Our target is an acyl carrier protein from Pseudoalteromonas, or possibly one domain of it. The site we will be looking at spans helices and their neighbouring loops, and mixes hydrophobic side chains with charged and polar ones.

Here is the target: MSVDRGNLTMLFVDTLKINDADLNKSFSESGGNSVLAMKFILRAKKESGLEIPMEWLFNNKPISQLIDDIHDLSL

And here is our starting binder, an antibody Fv: VH: EVQLVESGGGLVQPGGSLRLSCAASGFRFDKFAMNWVRQAPGKGLEWVGFISSERNGGTTEYSTSVKGRFTISRDNSKNTLYLQMNSLRAEDTAVYYCARAGLAFAFDFWGQGTLVTVSS VL: DIQMTQSPSSLSASVGDRVTITCRASSSVIFLHWYQQKPGKAPKLLIYDASNLESGVPSRFSGSGSGTDYTLTISSLQPEDFATYYCQQYRDNTYTFGQGTKLEIK

The predicted pose of the binder on its target:
């Protein structure tokens, strides 16, 4: 998977199994839990080689901010 | 390729102080929570404390056995984790490990350990 | 504080045996992990969140459990599996290790 913001958005949508993502909501507010967080991180590692810290998915920051932070991690 | 290397252990008298270092390489150190774990000779593992990433506020938590005496800090520009140990006691004698928190906050990488001996 | 009790504290077994180690928490935990430690070495992560094998860990290792009761199973013991095993709980930014289970060759 490329590390562009569109692909990151789709990875969140696929992981959370929602029809559209409110990018202003946090991972947990969008239905995320520890199992889904681990699936997201493992899939990102497999598809792009990124090592996303677990604690990033357990703060109250919006998914839009998470996408920016993950994109910056890839640079 | 992830490496954690502890240093700074040695012999110290009761009531003394010592600072341990953990040099990190092979990962984005500044993005991860880090931990200290100790093991007294012939005994089991004991969690000492943790420090969060800067992004999560750089907050710390300590085991009750060391709270008020030990301080965890980090220097992200040097990729280095620190443990400042004050008011040392004989029961603080142990090998001290640093560890990275990975998936489910499990410790996926550990250093080799550094021995601290508190003895008169 | 959550207390973790492993059983047994030590055991002797032969190559090829099935071995089960249990870990009991004094109250519910969020994550439960298993580590292996050989003499003079740092611990090594085996299993995270009860049942997920860490990369490079042989499939003869498995974990199960929830709430307060957890098990680590080695389905067919190998010579390199003689070590001390620790469970570890995580809850609310704090950790507790079990006291360890020493597995010796018979």
């Amino acid at each position: 998977m490329s590390v562009d913001r569109g692909n990151l958005t789709m990875l969140f949508v696929d992981t959370l199994k929602i029809n559209d993502a409110d990018l202003n909501k946090s991972f947990s507010e969008s239905g995320g839990n520890s199992v889904l967080a681990m699936k997201f991180i493992l899939r990102a590692k497999k598809e792009s080689g990124l090592e996303i810290p677990m604690e990033w998915l357990f703060n109250n920051k919006p998914i839009s901010q998470l996408i920016d932070d993950i994109h910056d991690l890839s640079l | 390729e992830v490496q954690l290397v502890e240093s700074g252990g040695g012999l110290v008298q009761p009531g003394g102080s010592l600072r341990l270092s953990c040099a990190a390489s092979g990962f984005r150190f500044d993005k991860f929570a880090m931990n200290w774990v100790r093991q007294a000779p012939g005994k089991g593992l004991e969690w000492v404390g943790f420090i969060s990433s800067e992004r999560n506020g750089g907050t710390t938590e300590y085991s009750t056995s060391v709270k008020g005496r030990f301080t965890i800090s980090r220097d992200n520009s040097k990729n280095t984790l620190y443990l400042q140990m004050n008011s040392l006691r004989a029961e603080d004698t142990a090998v001290y490990y640093c560890a990275r928190a990975g998936l489910a906050f499990a410790f996926d990488f550990w250093g080799q350990g550094t021995l601290v001996t508190v003895s008169s | 504080d959550i207390q973790m009790t492993q059983s047994p504290s030590s055991l002797s077994a032969s190559v090829g045996d099935r071995v089960t180690i249990t870990c009991r928490a004094s109250s519910s935990v969020i994550f439960l992990h298993w580590y292996q430690q050989k003499p003079g070495k740092a611990p090594k992560l085996l299993i995270y969140d009860a049942s997920n094998l860490e990369s490079g860990v042989p499939s003869r290792f498995s974990g199960s459990g929830s709430g307060t009761d957890y098990t680590l199973t080695i389905s067919s013991l190998q010579p390199e599996d003689f070590a001390t095993y620790y469970c570890q709980q995580y809850r609310d930014n704090t950790y507790t290790f079990g006291q360890g289970t020493k597995l010796e060759i018979k």

Numbering runs sequentially along each chain. Every structure and outcome here is a computer prediction, and none has been measured. In each round we make swaps in the best design so far, which we call the reference.

## Round 1

We begin with three heavy-chain swaps: phenylalanine 32 to tyrosine, serine 53 to tyrosine and leucine 103 to valine. The starting design has no reliable placement on the target, so the old residues have no known partners. Predicted binding under these swaps is impaired. The variant cannot be placed reliably either, leaving no contacts to explain why.

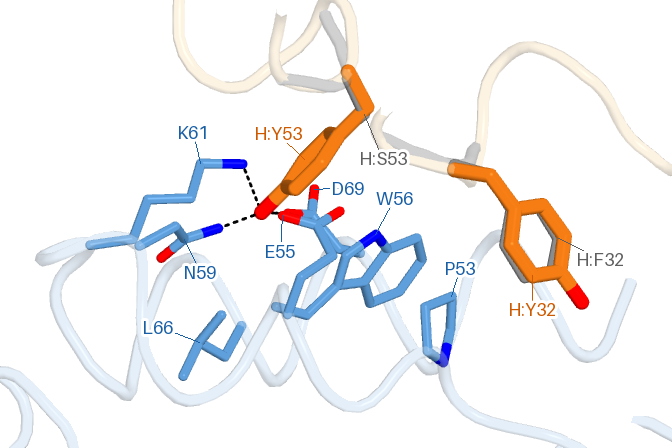
Heavy-chain Tyr53 and Tyr32 near target Pro53, Glu55 and Trp56, with the old binder laid onto the new pose, old side chains gray, new ones orange and target residues blue. Throughout, dashed lines are the polar contacts of just the one model drawn; some don't hold up in repeat predictions, and the text doesn't count them.

## Round 2

Back on the starting design, we take heavy-chain asparagine 56 to leucine, glycine 102 to alanine and phenylalanine 105 to glutamine. Modelled engagement of the target wanes. The pose remains uncertain, and we cannot single out a cause.

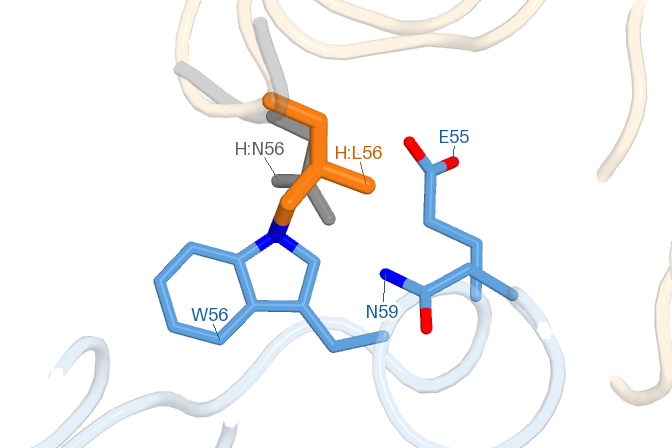
Heavy-chain asparagine 56 to leucine near target Glu55, Trp56 and Asn59, with the old binder laid onto the new pose.

## Round 3

Now we involve both chains: heavy-chain arginine 28 to threonine and phenylalanine 105 to lysine, plus light-chain phenylalanine 31 to tyrosine. In predicted binding, this variant underperforms the reference. Again there is no trustworthy interface to interpret, and we keep the starting design.

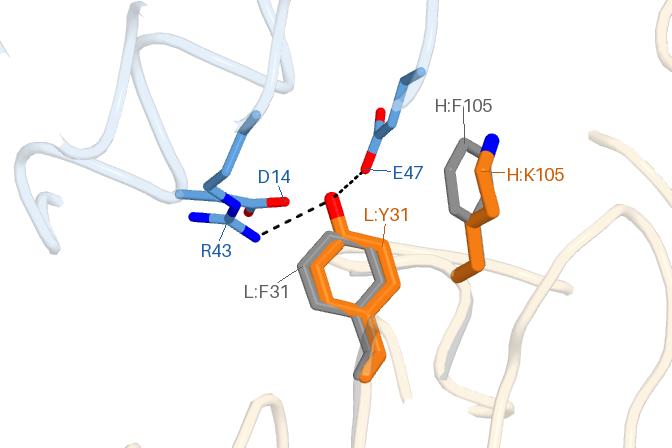
Light-chain Tyr31 and heavy-chain Lys105 with target Asp14, Arg43 and Glu47, the old binder laid onto the new pose.

## Round 4

Next is heavy-chain arginine 55 to tyrosine, in CDR-H2, where the old residue's partners are likewise unknown. This swap boosts predicted binding, and a definite pose emerges. Tyr55 lies against the target's Trp56, Lys61, Leu66 and Asp69, and hydrogen-bonds to Asp69. Its ring probably suits the nonpolar surfaces there, while its hydroxyl satisfies the acid. Arginine, flexible and charged, may sit less comfortably beside Lys61. This variant becomes the reference.

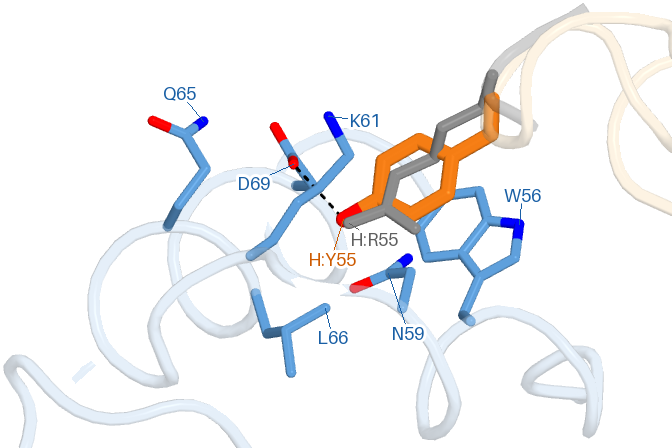
Heavy-chain arginine 55 to tyrosine among target Trp56, Lys61, Leu66 and Asp69.

## Round 5

What about heavy-chain tyrosine 55 to isoleucine, replacing the ring we have just seen between target Trp56 and Asp69? Set against the reference, the variant is expected to bind more weakly. Isoleucine still touches Trp56 and Asp69, but misses Lys61 and Leu66 and cannot make the hydrogen bond. Being hydrophobic is apparently not enough.

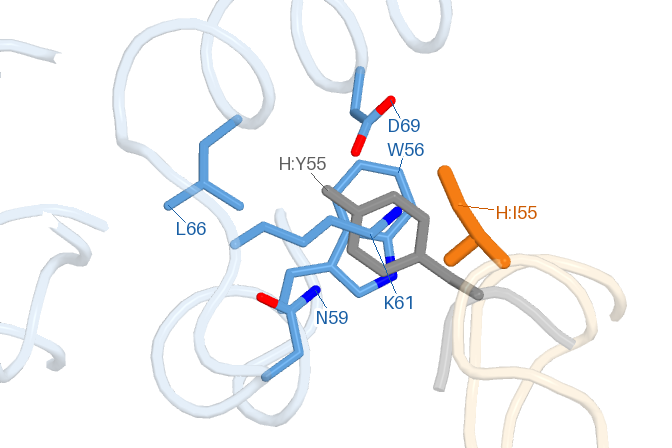
Heavy-chain tyrosine 55 to isoleucine beside target Trp56, Lys61, Leu66 and Asp69.

## Round 6

Here we take heavy-chain arginine 28 to glutamine, serine 52 to tyrosine and tyrosine 55 to aspartate. Arg28 hydrogen-bonds to the backbone of target Leu73, Ser52 grazes target Glu55, and Tyr55 holds its usual patch. The variant is predicted to be a far worse binder than the reference, with no dependable pose. An aspartate facing target Asp69 could be repelled, though the other swaps may contribute.

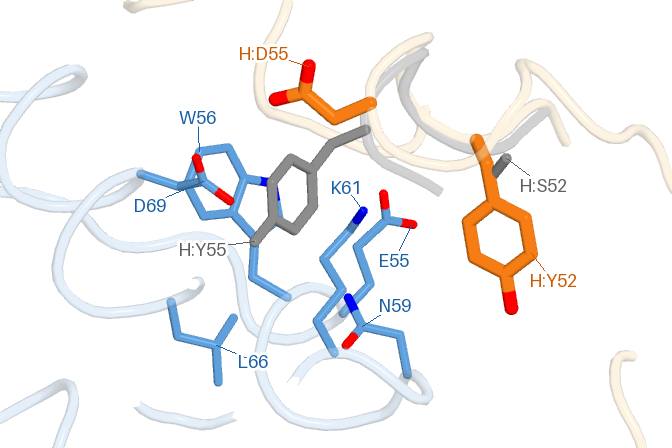
Heavy-chain Asp55 and Tyr52 near target Glu55, Trp56 and Asp69, with the variant laid onto the earlier pose.

## Round 7

We try heavy-chain tyrosine 55 to histidine, exchanging the ring that bonds to target Asp69 for a smaller one. Computed binding is impaired. Like isoleucine, histidine keeps Trp56 and Asp69 but loses Lys61, Leu66 and the hydrogen bond. It can donate such bonds in principle, so the likely problem is reach.

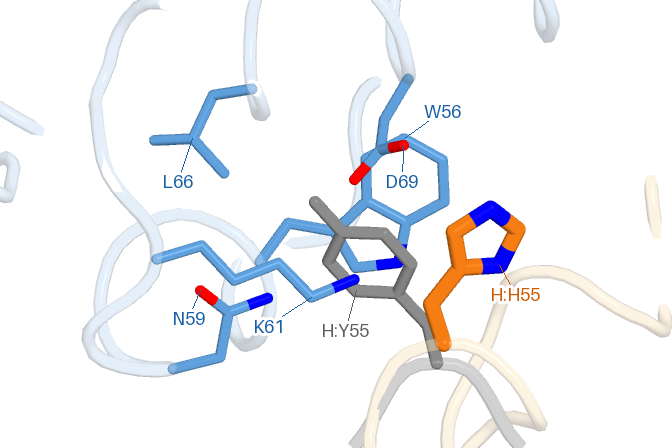
Heavy-chain tyrosine 55 to histidine beside target Trp56, Leu66 and Asp69.

## Round 8

This round takes heavy-chain tyrosine 55 back to arginine, asparagine 56 to lysine and glycine 102 to leucine. Next to the Tyr55 patch, Asn56 hydrogen-bonds to target Asn59 and the backbone of Glu55, while Gly102 brushes target Met54. Predicted engagement falls sharply, and the pose becomes uncertain. Undoing round 4 could be enough to explain that, so we learn little about the other swaps.

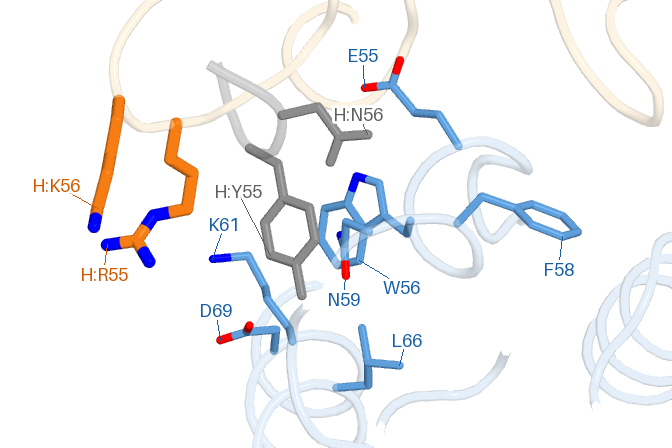
Heavy-chain Arg55 and Lys56 near target Glu55, Trp56 and Asn59, with the variant laid onto the earlier pose.

## Round 9

We take heavy-chain alanine 33 to glycine, tyrosine 55 to alanine and alanine 101 to serine. Ala33 only skims target Glu55, Ala101 has no consistent partner, and Tyr55 makes the substantial contacts. Modelled binding falls far short of the reference, and no clear pose survives. Removing the ring is the natural suspect, although it is not tested alone.

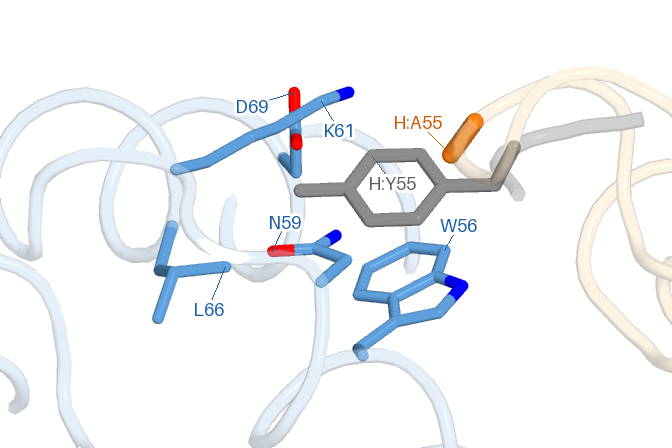
Heavy-chain tyrosine 55 to alanine with target Trp56, Lys61, Leu66 and Asp69.

## Round 10

Now consider heavy-chain asparagine 56 to leucine by itself. The asparagine rests on target Glu55 and hydrogen-bonds to its backbone and to Asn59. The swap reduces predicted binding. Leucine touches both residues but bonds to neither, suggesting that this spot needs a polar group. Elsewhere, light-chain Phe31 picks up target Met54, while heavy-chain Leu103 loses target Met38.

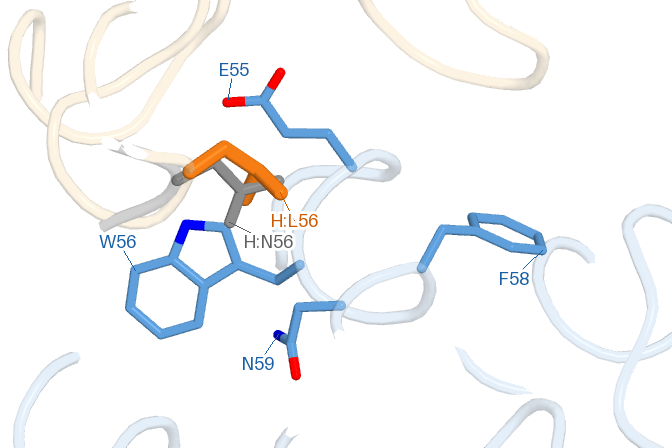
Heavy-chain asparagine 56 to leucine beside target Glu55, Phe58 and Asn59.

## Round 11

In CDR-H1, we take heavy-chain phenylalanine 32 to tryptophan. The phenylalanine lies against Glu51 and Pro53 in a target loop. Compared with the reference, the variant is predicted to bind more tightly. Tryptophan keeps those partners and adds Ile52, so its broader ring probably covers more of the loop. We carry Trp32 forward alongside Tyr55.

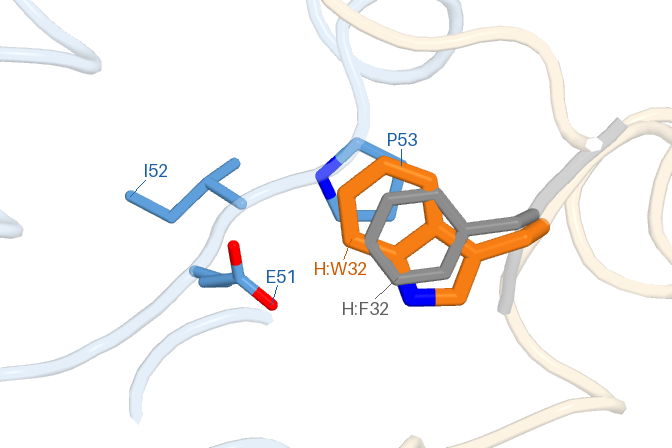
Heavy-chain phenylalanine 32 to tryptophan against target Glu51, Ile52 and Pro53.

## Round 12

Our swaps are heavy-chain tyrosine 55 to tryptophan and leucine 103 to aspartate, with light-chain phenylalanine 31 to valine. Tyr55 occupies its patch, Leu103 in CDR-H3 nestles against target Met38, Ile41 and Leu42, and Phe31 meets target Ser34. The model makes this a much worse binder than the reference, without a reliable pose. A charge on that hydrophobic helix face would plausibly be costly, and tryptophan lacks tyrosine's hydroxyl, but we cannot separate the effects.

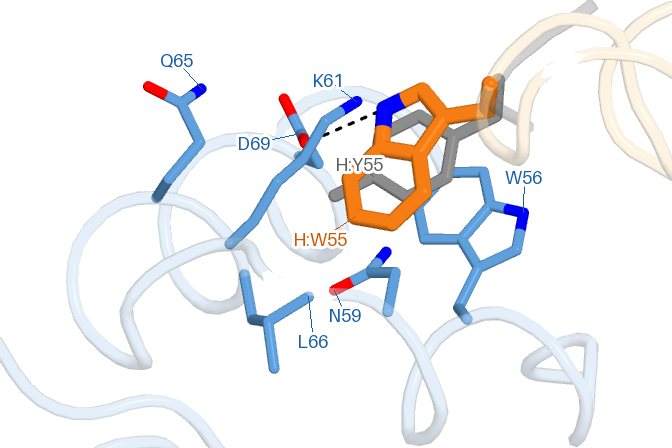
Heavy-chain tyrosine 55 to tryptophan with target Trp56, Lys61, Leu66 and Asp69.

## Round 13

We take heavy-chain arginine 28 to threonine, tyrosine 55 to proline and leucine 103 to valine. These hold, respectively, target Leu73, the patch around Trp56, and the Met38 helix. Predicted binding is impaired. Thr28 scarcely reaches Leu73, Val103 keeps only Met38, and Pro55 retains Trp56 with a hydrogen bond from its own backbone to Lys61. Heavy-chain Phe105 gains target Phe58, but that seemingly cannot offset the shorter side chains.

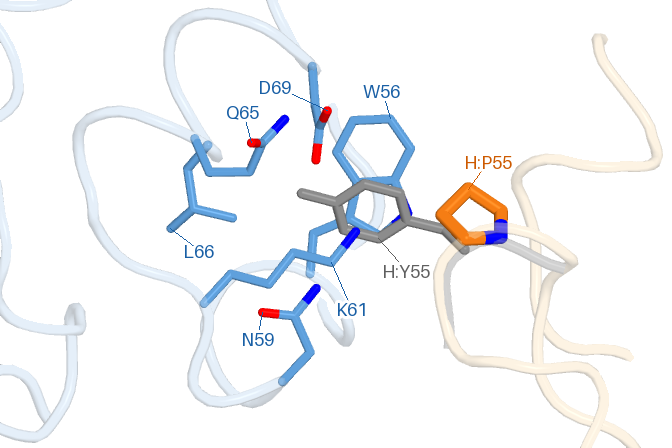
Heavy-chain tyrosine 55 to proline near target Trp56, Lys61 and Asp69.

## Round 14

Within CDR-H2, we take heavy-chain serine 52 to alanine, serine 53 to leucine and tyrosine 55 to aspartate. Ser52 grazes target Glu55, Ser53 hydrogen-bonds to it through both backbone and side chain, and Tyr55 bonds to target Asp69. Computed engagement weakens. The binder adopts a different pose, in which none of the new residues keeps a steady contact. Together, the swaps probably remove this loop's hold on the site.

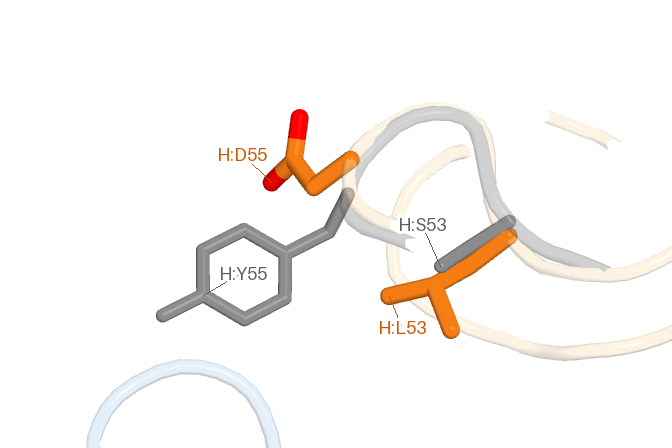
Heavy-chain Asp55 and Leu53, with the old binder laid onto the new pose and no target residue close enough to draw.

## Round 15

Next come heavy-chain alanine 33 to arginine and alanine 104 to glycine, with light-chain phenylalanine 31 to leucine. Ala33 skims target Glu55, Ala104 brushes target Met38 and Met54, and Phe31 rests on target Ser34. The variant's predicted binding outperforms the reference.

Arg33 forms a salt bridge with Glu55, while Gly104 and Leu31 keep their predecessors' contacts. Heavy-chain Asn56 also gains a hydrogen bond to the backbone of target Phe58, and heavy-chain Phe105 now leans on that residue. The charge pairing is an attractive explanation, but no variant isolates it. All three swaps enter the reference.

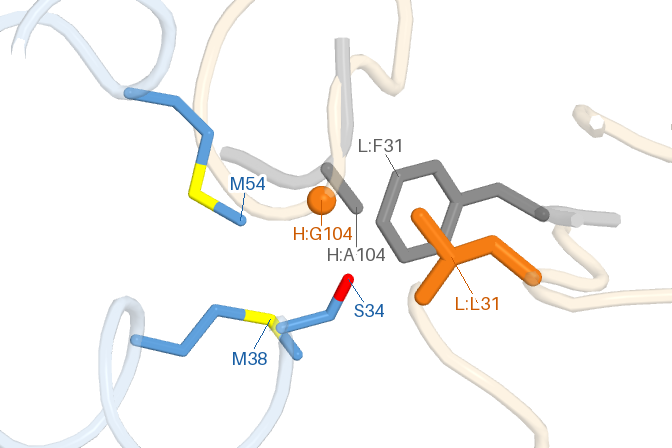
Light-chain Leu31 and heavy-chain Gly104 with target Ser34, Met38 and Met54.

## Round 16

We take heavy-chain leucine 103 to phenylalanine and phenylalanine 105 to histidine, with light-chain tyrosine 48 to phenylalanine in the framework. Leu103 covers target Met38, Ile41 and Leu42; Phe105 covers Met54, Glu55 and Phe58; Tyr48 touches Met38. These swaps greatly reduce predicted binding.

Phe103 and Phe48 keep the same partners, but His105 retains only Met54, and heavy-chain Asn56 loses its bond to Phe58. A smaller, more polar ring at 105 may be the trouble, although the other swaps could share the cost.

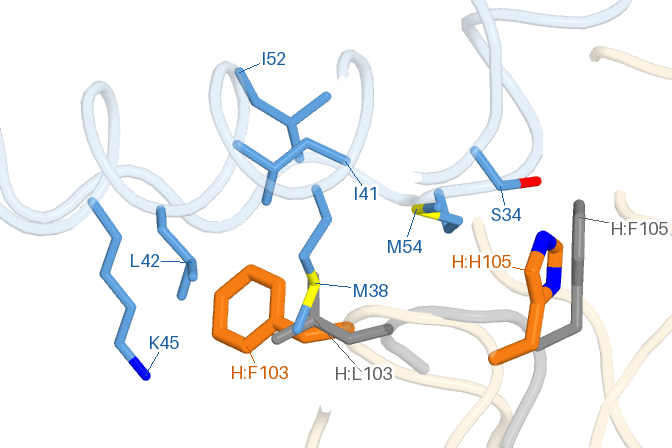
Heavy-chain Phe103 and His105 with target Met38, Ile41, Leu42 and Met54.

## Round 17

Here is heavy-chain tyrosine 55 to proline on its own, with the tyrosine still touching target Trp56, Lys61, Leu66 and Asp69. Against the reference, the variant is expected to bind far more weakly. Proline keeps only Trp56. Heavy-chain Lys31 also loses target Leu73, and heavy-chain Asn56 its bond to target Phe58. Proline lacks tyrosine's reach, and its constrained backbone may unsettle the neighbours.

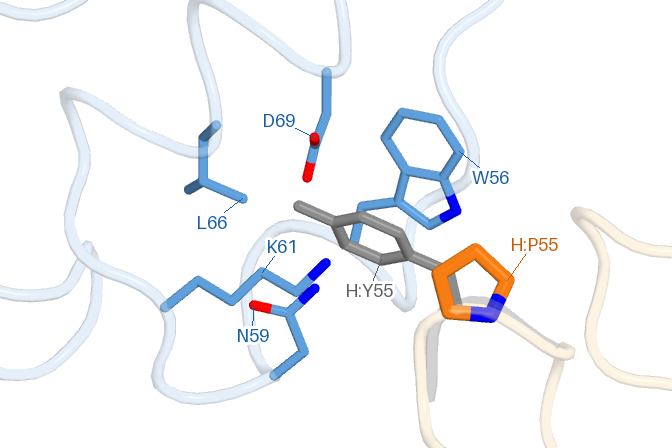
Heavy-chain tyrosine 55 to proline beside target Trp56, Leu66 and Asp69.

## Round 18

We take heavy-chain serine 53 to histidine, replacing a small residue that hydrogen-bonds to target Glu55. The variant is predicted to be a far worse binder than the reference. Histidine presses against target Glu55 and Trp56 without serine's bonds. Heavy-chain Arg33 gains some packing on Glu55, but heavy-chain Tyr55 loses Trp56 and Leu66, and heavy-chain Asn56 loses its bond to the Glu55 backbone. The added bulk probably pushes the loop out of position.

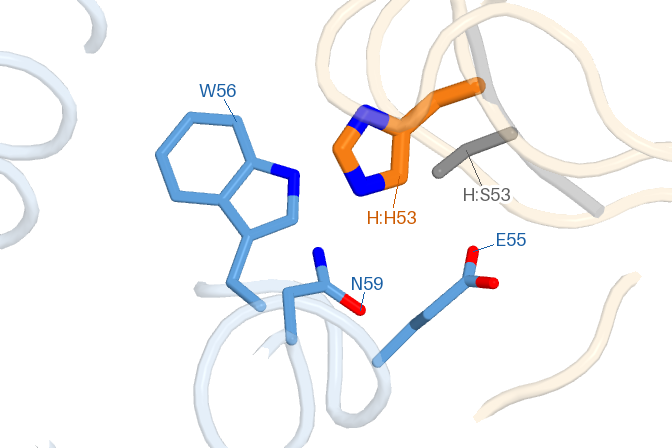
Heavy-chain serine 53 to histidine beside target Glu55, Trp56 and Asn59.

## What this target wants

The best design is the one from round 15, with a confident modelled interface and predicted binding far better than the start's. It carries heavy-chain Trp32, Arg33, Tyr55 and Gly104, and light-chain Leu31.

Here is its sequence: VH: EVQLVESGGGLVQPGGSLRLSCAASGFRFDKWRMNWVRQAPGKGLEWVGFISSEYNGGTTEYSTSVKGRFTISRDNSKNTLYLQMNSLRAEDTAVYYCARAGLGFAFDFWGQGTLVTVSS VL: DIQMTQSPSSLSASVGDRVTITCRASSSVILLHWYQQKPGKAPKLLIYDASNLESGVPSRFSGSGSGTDYTLTISSLQPEDFATYYCQQYRDNTYTFGQGTKLEIK

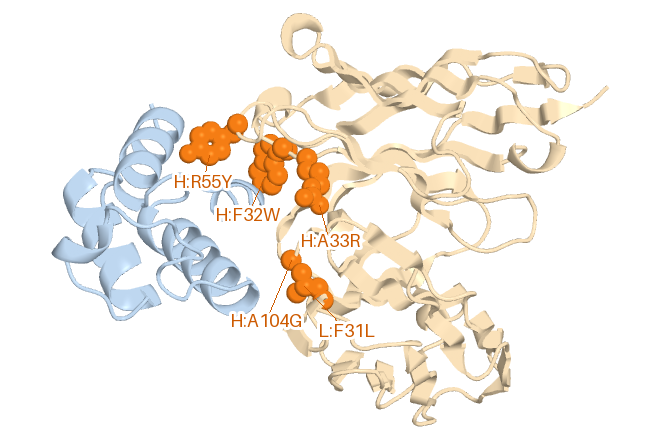
The whole final complex, with the target pale blue, the binder pale orange and side chains that differ from the start as orange spheres.

The predictions most clearly favor tyrosine at heavy-chain 55, spanning target Trp56, Lys61 and Leu66 and hydrogen-bonding to Asp69. Around target Glu55, they favor a polar network: a small serine at heavy-chain 53, an asparagine at 56 that also reaches Phe58 and Asn59, and, less certainly, arginine at 33. Heavy-chain 32 does well with a broad aromatic ring over target Glu51 and Pro53, though its Ile52 contact does not persist in the final model.

On evidence from combined swaps, the predictions also favor hydrophobic side chains in CDR-H3: heavy-chain Leu103 on the Met38 helix and Phe105 over target Met54 and Phe58. Around the edges, heavy-chain Arg28 and Lys31 hold target Leu73, with Lys31 also meeting Trp56, while the light chain touches Ser34 and Met38. Heavy-chain Arg100 forms a salt bridge with target Glu51, and heavy-chain Asp108 sits near that same acid, a possible repulsion we have not tested.

As for what to avoid in the heavy chain, the predictions argue against shortening or replacing the tyrosine at 55, adding bulk at 53, giving up hydrogen bonds at 56 and, more tentatively, putting charged or polar groups at 103 and 105.